# Minibinder design against phosphinothricin acetyltransferase

The target was bacterial phosphinothricin acetyltransferase.

Target sequence: MPATLRPATQADLPAINAIYNHYVEHSTCTYQTVPSTAQERQDWFDAHGPEHPVIVAEEDGIVVGWGSLSRFHPRQAYCHSVEDSVYLHHEHQGRGVGSLILGELIALAKKIGHHTVLGGIDADQAGSIALHAKFGFVKVSHLKEVGHKHGRWLDVLWMQKML

Starting binder sequence: EKISEKSEEEVKEAVEIAVKAVGGSEDDIEILAIILLADPEEELIAGYAENLAERYKMTEEKKELLEEFIRLVKEGKAEEAIKFAYENFR

Every structure and binding outcome here was predicted by a model, and none was measured experimentally.

## Helices 2 and 3 and the loop between them

The first variant, L44→D, replaced a leucine in binder helix 3 that lay against target A130, L131 and K134. It was predicted to bind worse than the starting design, which remained the running best. The model could not place it reliably, perhaps because this version of the binder depended on the leucine's nonpolar contact.

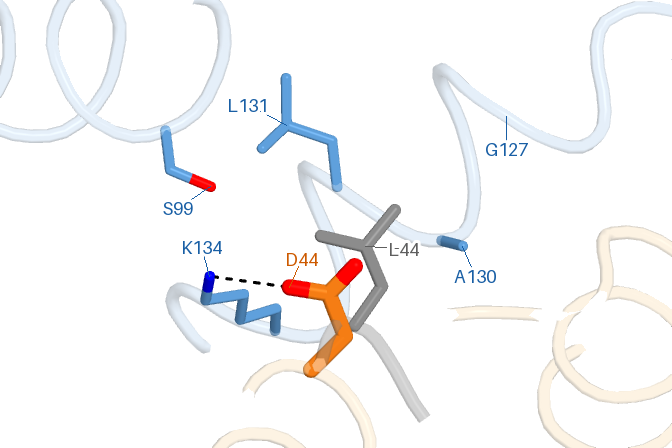
L44→D beside target A130, L131 and K134, with the old side chain in gray, the new one in orange and target residues in blue. These views use one predicted model apiece and draw its polar contacts as dashes; the text goes by what most predictions agree on, which may be fewer bonds.

I31→K changed a residue in binder helix 2 that rested on target I129 and K139. Computed binding went down sharply, and the mutation was dropped. No dependable pose emerged. A lysine here would probably bring charge into a nonpolar contact, close to the target's own positive K139.

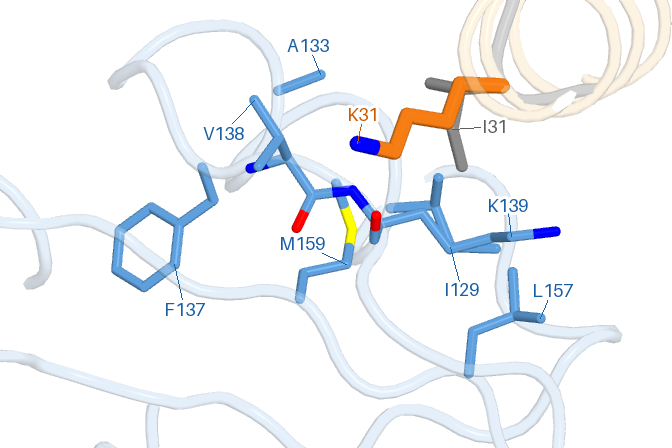
I31→K, laid onto the earlier design's pose, near target I129, K139 and M159.

In the binder loop after helix 2, E41 touched target G94. With E41→Y, predicted binding was about the same, so the running best stood. The tyrosine reached target Q93 as well as G94, while binder L44 and N51 lost their contacts with target K134, possibly offsetting any gain.

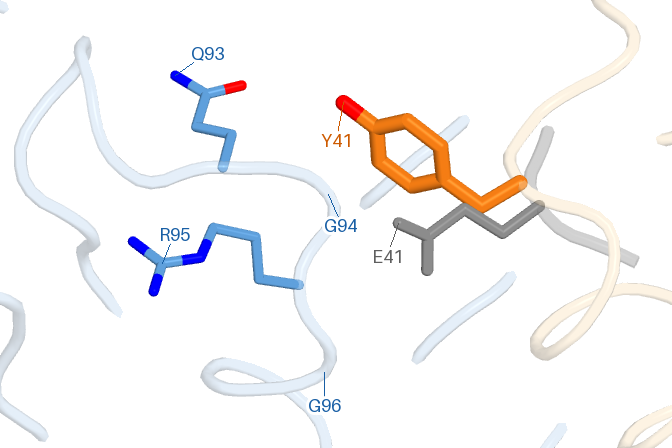
E41→Y beside target Q93 and G94.

Y48→Q removed a ring in binder helix 3 that sat against target A133. The variant was level with the running best by the score and was not kept. Glutamine only grazed target A130, A133 and K134. Binder N51 gained a hydrogen bond to the target's A133 backbone and binder R55 met target V138, while the binder's P40 and L44 lost touch with A130 and K134, respectively. The ring appeared dispensable.

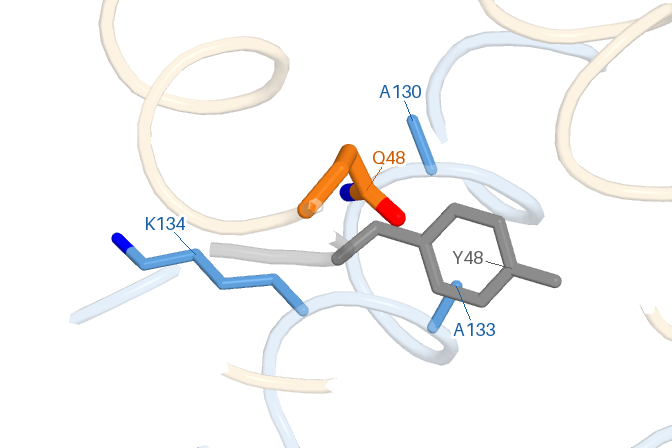
Y48→Q beside target A130, A133 and K134.

E41→D shortened the binder glutamate that touched target G94. Computed binding hardly moved, and glutamate stayed. The aspartate just brushed G94, and binder L44 and N51 again lost their K134 contacts. Since both larger and smaller residues were tolerated, position 41 probably contributed little.

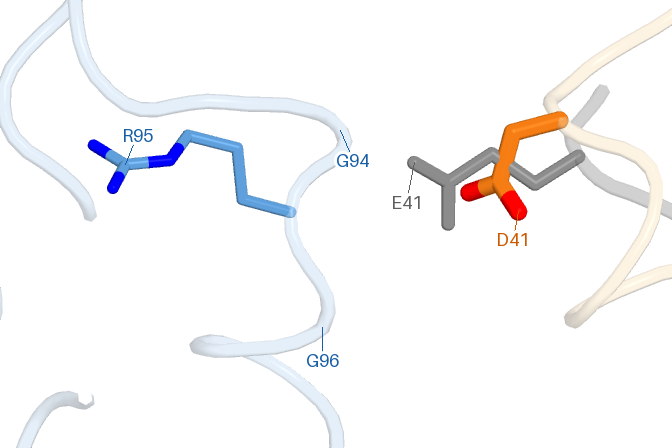
E41→D beside target G94, R95 and G96.

Binder I35, in helix 2, lay on target A130. The I35→R variant was far less likely to bind, by the model, and was discarded. Its placement was uncertain, but a long, charged arginine plausibly fitted poorly against a small nonpolar surface near target K134.

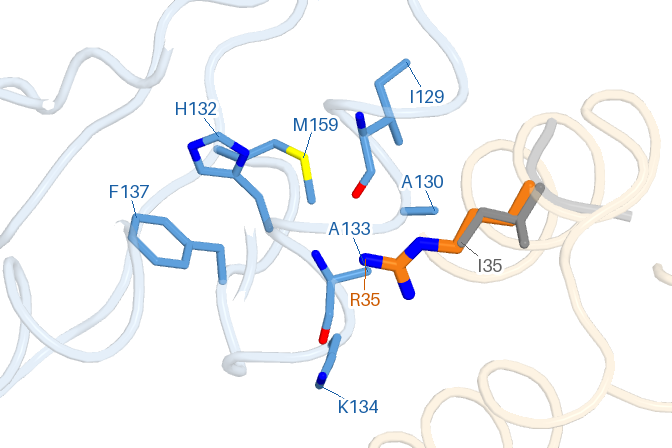
I35→R, laid onto the earlier design's pose, near target I129, A130, A133 and K134.

Y48→D put an acid in place of the binder tyrosine on target A133. It was predicted to bind much more weakly and was set aside. The model found no convincing pose. Because neutral glutamine had been tolerated, the likelier causes were a short, charged group against alanine or aspartate's poor fit to a helix.

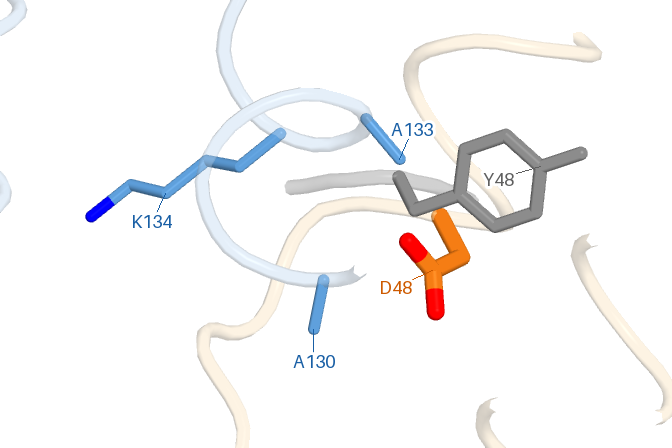
Y48→D beside target A130, A133 and K134.

## Helix 1 and the contacts around target A130 and K134

V22→I enlarged a residue in binder helix 1 that had no consistent contact with the target. The variant was predicted to bind better and became the running best. Isoleucine made no lasting contact either, so the interface did not explain the gain. Better packing within the binder was one possibility.

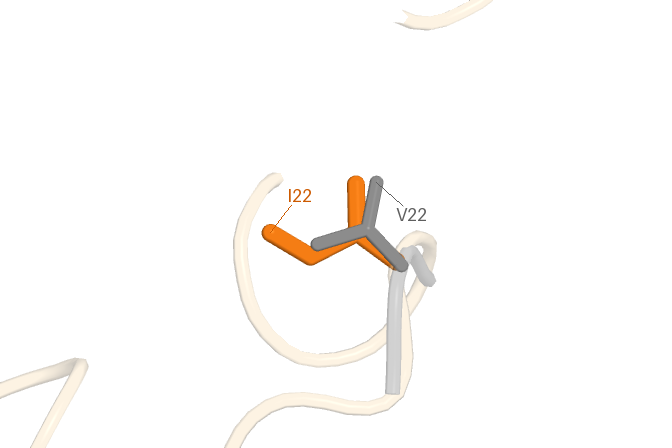
V22→I, with no target residue close enough to be drawn.

L44→D was then made on this background, where the binder leucine touched target A130 and L131. Computed binding went down, and leucine was retained. The aspartate formed a salt bridge with target K134 but left A130 and L131. Binder Y48 gained contact with K134 and binder N51 bonded to the A133 backbone, while binder E30 lost its hydrogen bond to target H142 and binder P40 came off A130. The new charge pair apparently did not make up for these losses.

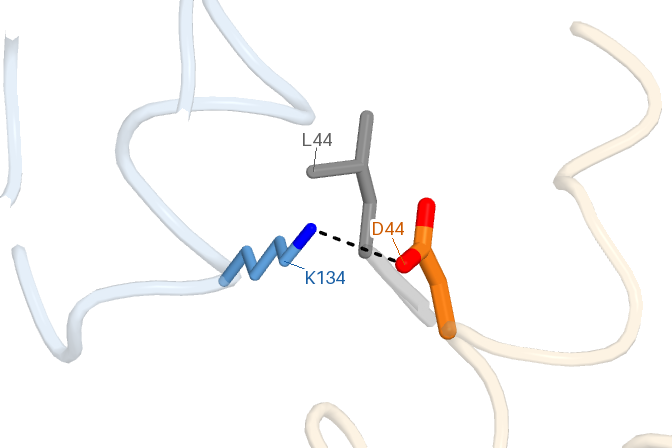
L44→D beside target K134, with the old binder laid onto the new pose.

G47→E added a side chain where binder helix 3 only skimmed target K134. The variant was far inferior by the score and was not adopted. It had no reliable pose. Although glutamate can pair with lysine, there may have been no room for it where the helices approached each other.

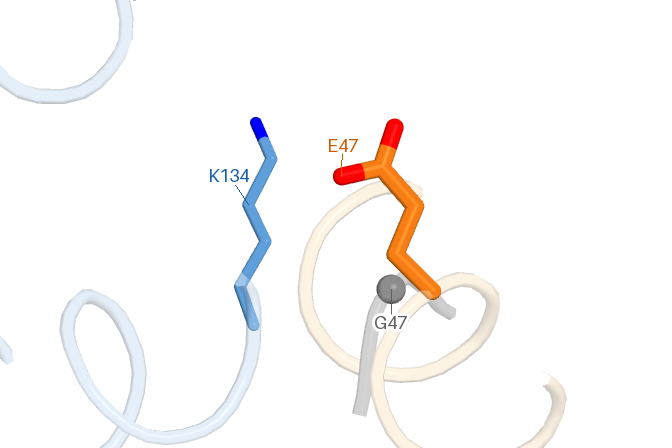
G47→E beside target K134.

The binder's loop residue P40 rested on target A130. P40→L left predicted binding essentially unchanged, and proline was kept. Leucine lay against target A126 instead, apparently trading one small nonpolar contact for another.

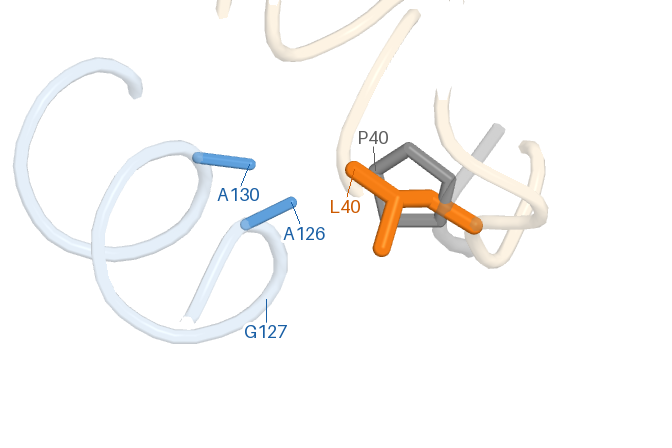
P40→L beside target A126, G127 and A130.

## The binder's framework and the edge of the interface

I82→L altered a residue in binder helix 5 with no persistent target contact. The variant was predicted to bind more tightly and was carried forward. Leucine also stayed clear of the target, so any benefit was presumably indirect, perhaps through the binder's fold.

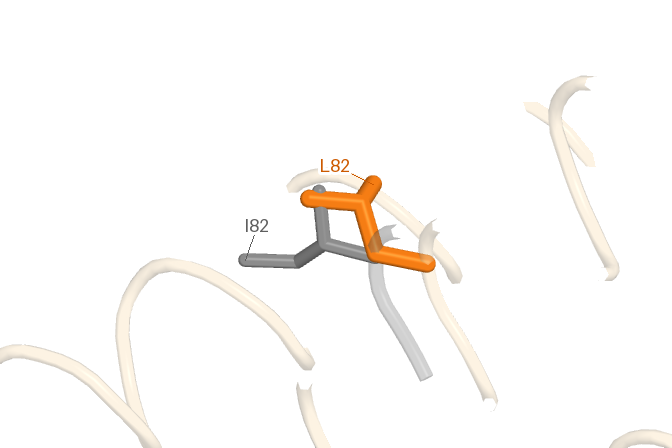
I82→L, with no target residue near enough to be shown.

A38→G removed a methyl group from the binder loop, where it lightly touched target A126. Computed binding went up, making this the running best. Glycine's own contact was just as faint, but binder I31 now reached target M159 and binder I35 reached target I129. Hydrogen bonds from binder E41, E43 and N51 to target R95, S99 and K134, respectively, were lost. A more flexible loop may have let helix 2 settle onto the nonpolar surface.

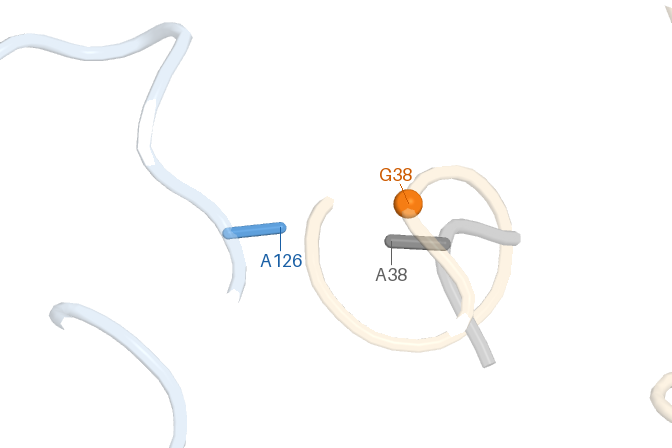
A38→G beside target A126.

The next variant combined A21→G, D28→E and L44→D. Binder A21 in helix 1 and D28 in helix 2 had no regular target contacts, while L44 lay on target A130 and L131. The combination was superior by the score, and all three mutations entered the running best.

G21 and E28 made no steady contacts. This time D44 kept against A130 and L131 while also forming a salt bridge with K134. Binder N51 gained hydrogen bonds to the target backbone at A133 and K134, and binder E41 lost one to G94. Given the earlier results with L44→D alone, aspartate's value seemed to depend on the surrounding sequence, and no single mutation could be credited.

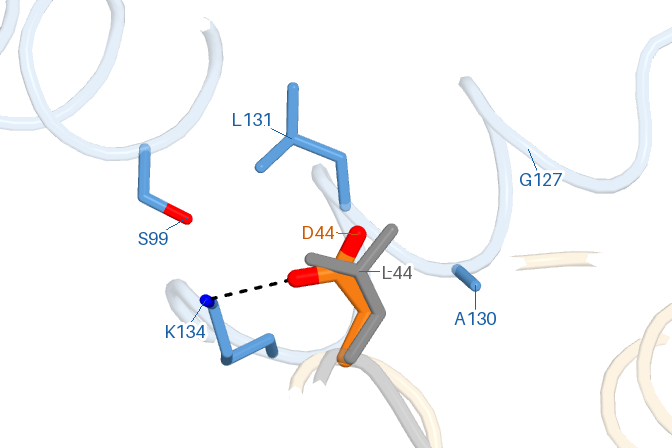
L44→D in the combined variant, beside target A130, L131 and K134.

## The target's K139 strand and neighboring helix

V15→I, I22→V and D27→S were made together. The first two positions, in binder helix 1, had no stable target contact, whereas binder D27 in helix 2 lay against target K139 and formed a salt bridge with it. The variant was predicted to bind far worse and was dropped. The model gave no trustworthy pose. Removing the acid and undoing V22→I could both have hurt, but their effects could not be separated from each other or from V15→I.

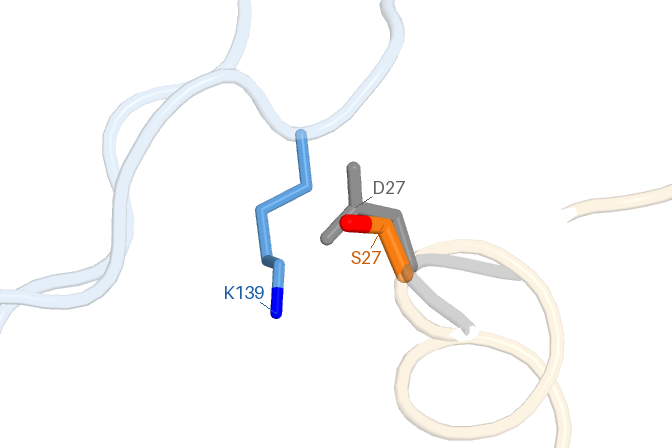
D27→S beside target K139.

Binder E30, in helix 2, lay against target K139, formed a salt bridge with it and hydrogen-bonded to target H142. With E30→L the binder was less likely to bind, by the model, so glutamate stayed. Leucine still touched K139 but could make neither polar interaction, which probably explained the decline.

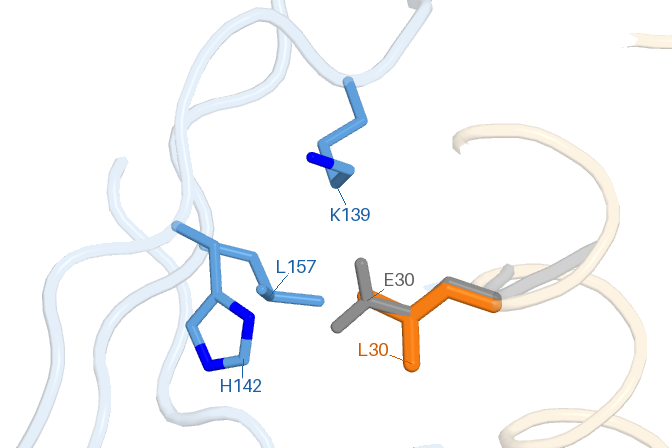
E30→L beside target K139, H142 and L157.

Another variant joined G21→S, I35→V and D44→E. Binder G21 had no steady target contact, I35 covered target I129 and A130, and D44 touched A130 and L131 and paired with K134. It was predicted to bind more weakly and was not kept. S21 remained out of contact, V35 no longer reached I129, and E44 held A130 and L131 but lost K134. Binder E43 gained contact with K134, while binder N51 lost its hydrogen bonds to the target backbone. Any of these losses might have mattered, and no mutation was isolated.

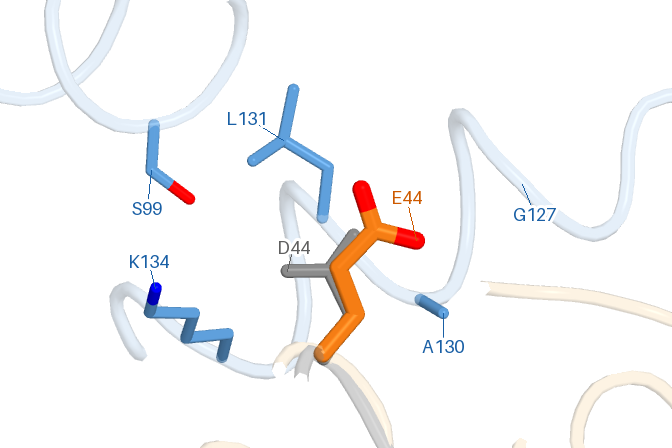
D44→E beside target A130, L131 and K134.

I31→Q placed a polar residue where the binder isoleucine contacted target I129, K139 and M159. Computed binding fell steeply, and the running best was unchanged. Glutamine kept K139 and M159 and added a hydrogen bond to the K139 backbone, but both it and binder I34 lost I129. Binder E30 and I34 gained contacts with target H142 and L157, respectively. Together with the lysine result, this suggested that position 31 needed a nonpolar side chain to cover I129.

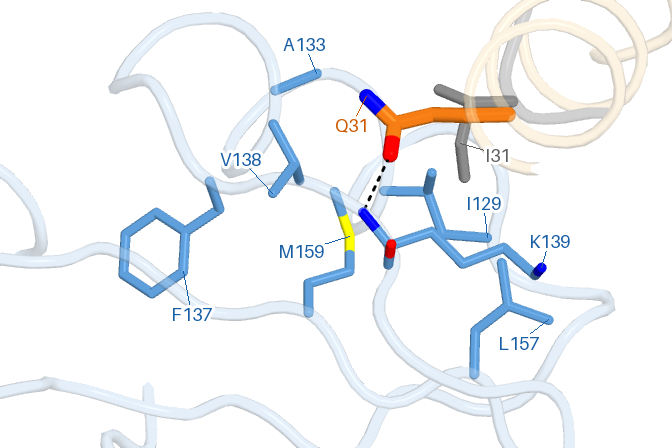
I31→Q beside target I129, K139 and M159.

## The whole interface

The best design overall carried A21→G, V22→I, D28→E, A38→G, L44→D and I82→L. It was predicted to bind far better than the start, and its interface was modelled with confidence.

Final binder sequence: EKISEKSEEEVKEAVEIAVKGIGGSEDEIEILAIILLGDPEEEDIAGYAENLAERYKMTEEKKELLEEFIRLVKEGKAEEALKFAYENFR

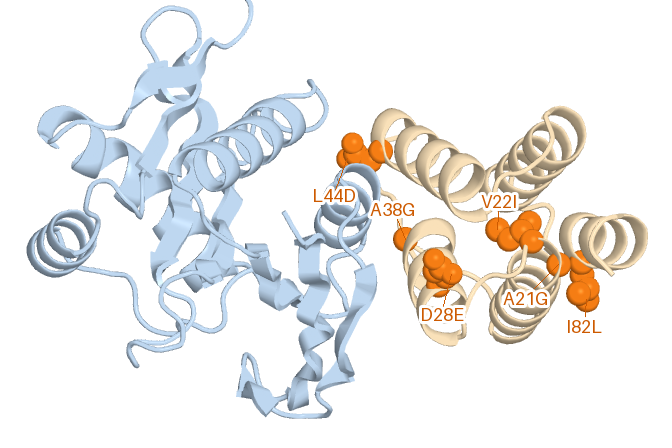
The final complex, with the target in pale blue, the binder in pale orange and side chains that differ from the start as orange spheres.

## What the target wants from a binder

The predictions favored a nonpolar center, with binder I31, I34 and I35 together covering target A126, I129, A130 and M159. They also favored acids facing the flanking lysines: binder D27 and E30 at target K139, with E30 also bonding to H142, and binder E43 and D44 at target K134. Aspartate at 44 appeared in an improved design only alongside other mutations, in a pose that preserved contact with A130 and L131. There, binder N51 also bonded to the target backbone at A133 and K134.

Binder positions 40 and 41 tolerated the replacements tried, and 48 accepted tyrosine or glutamine. Glycine at 38, isoleucine at 22 and leucine at 82 each improved predicted binding with little or no direct contact. The predictions argued against lysine or glutamine at 31, arginine at 35, leucine at 30, glutamate in place of G47 and aspartate at 48. A new hydrogen bond or salt bridge did not appear to pay for lost cover of the target's nonpolar patch.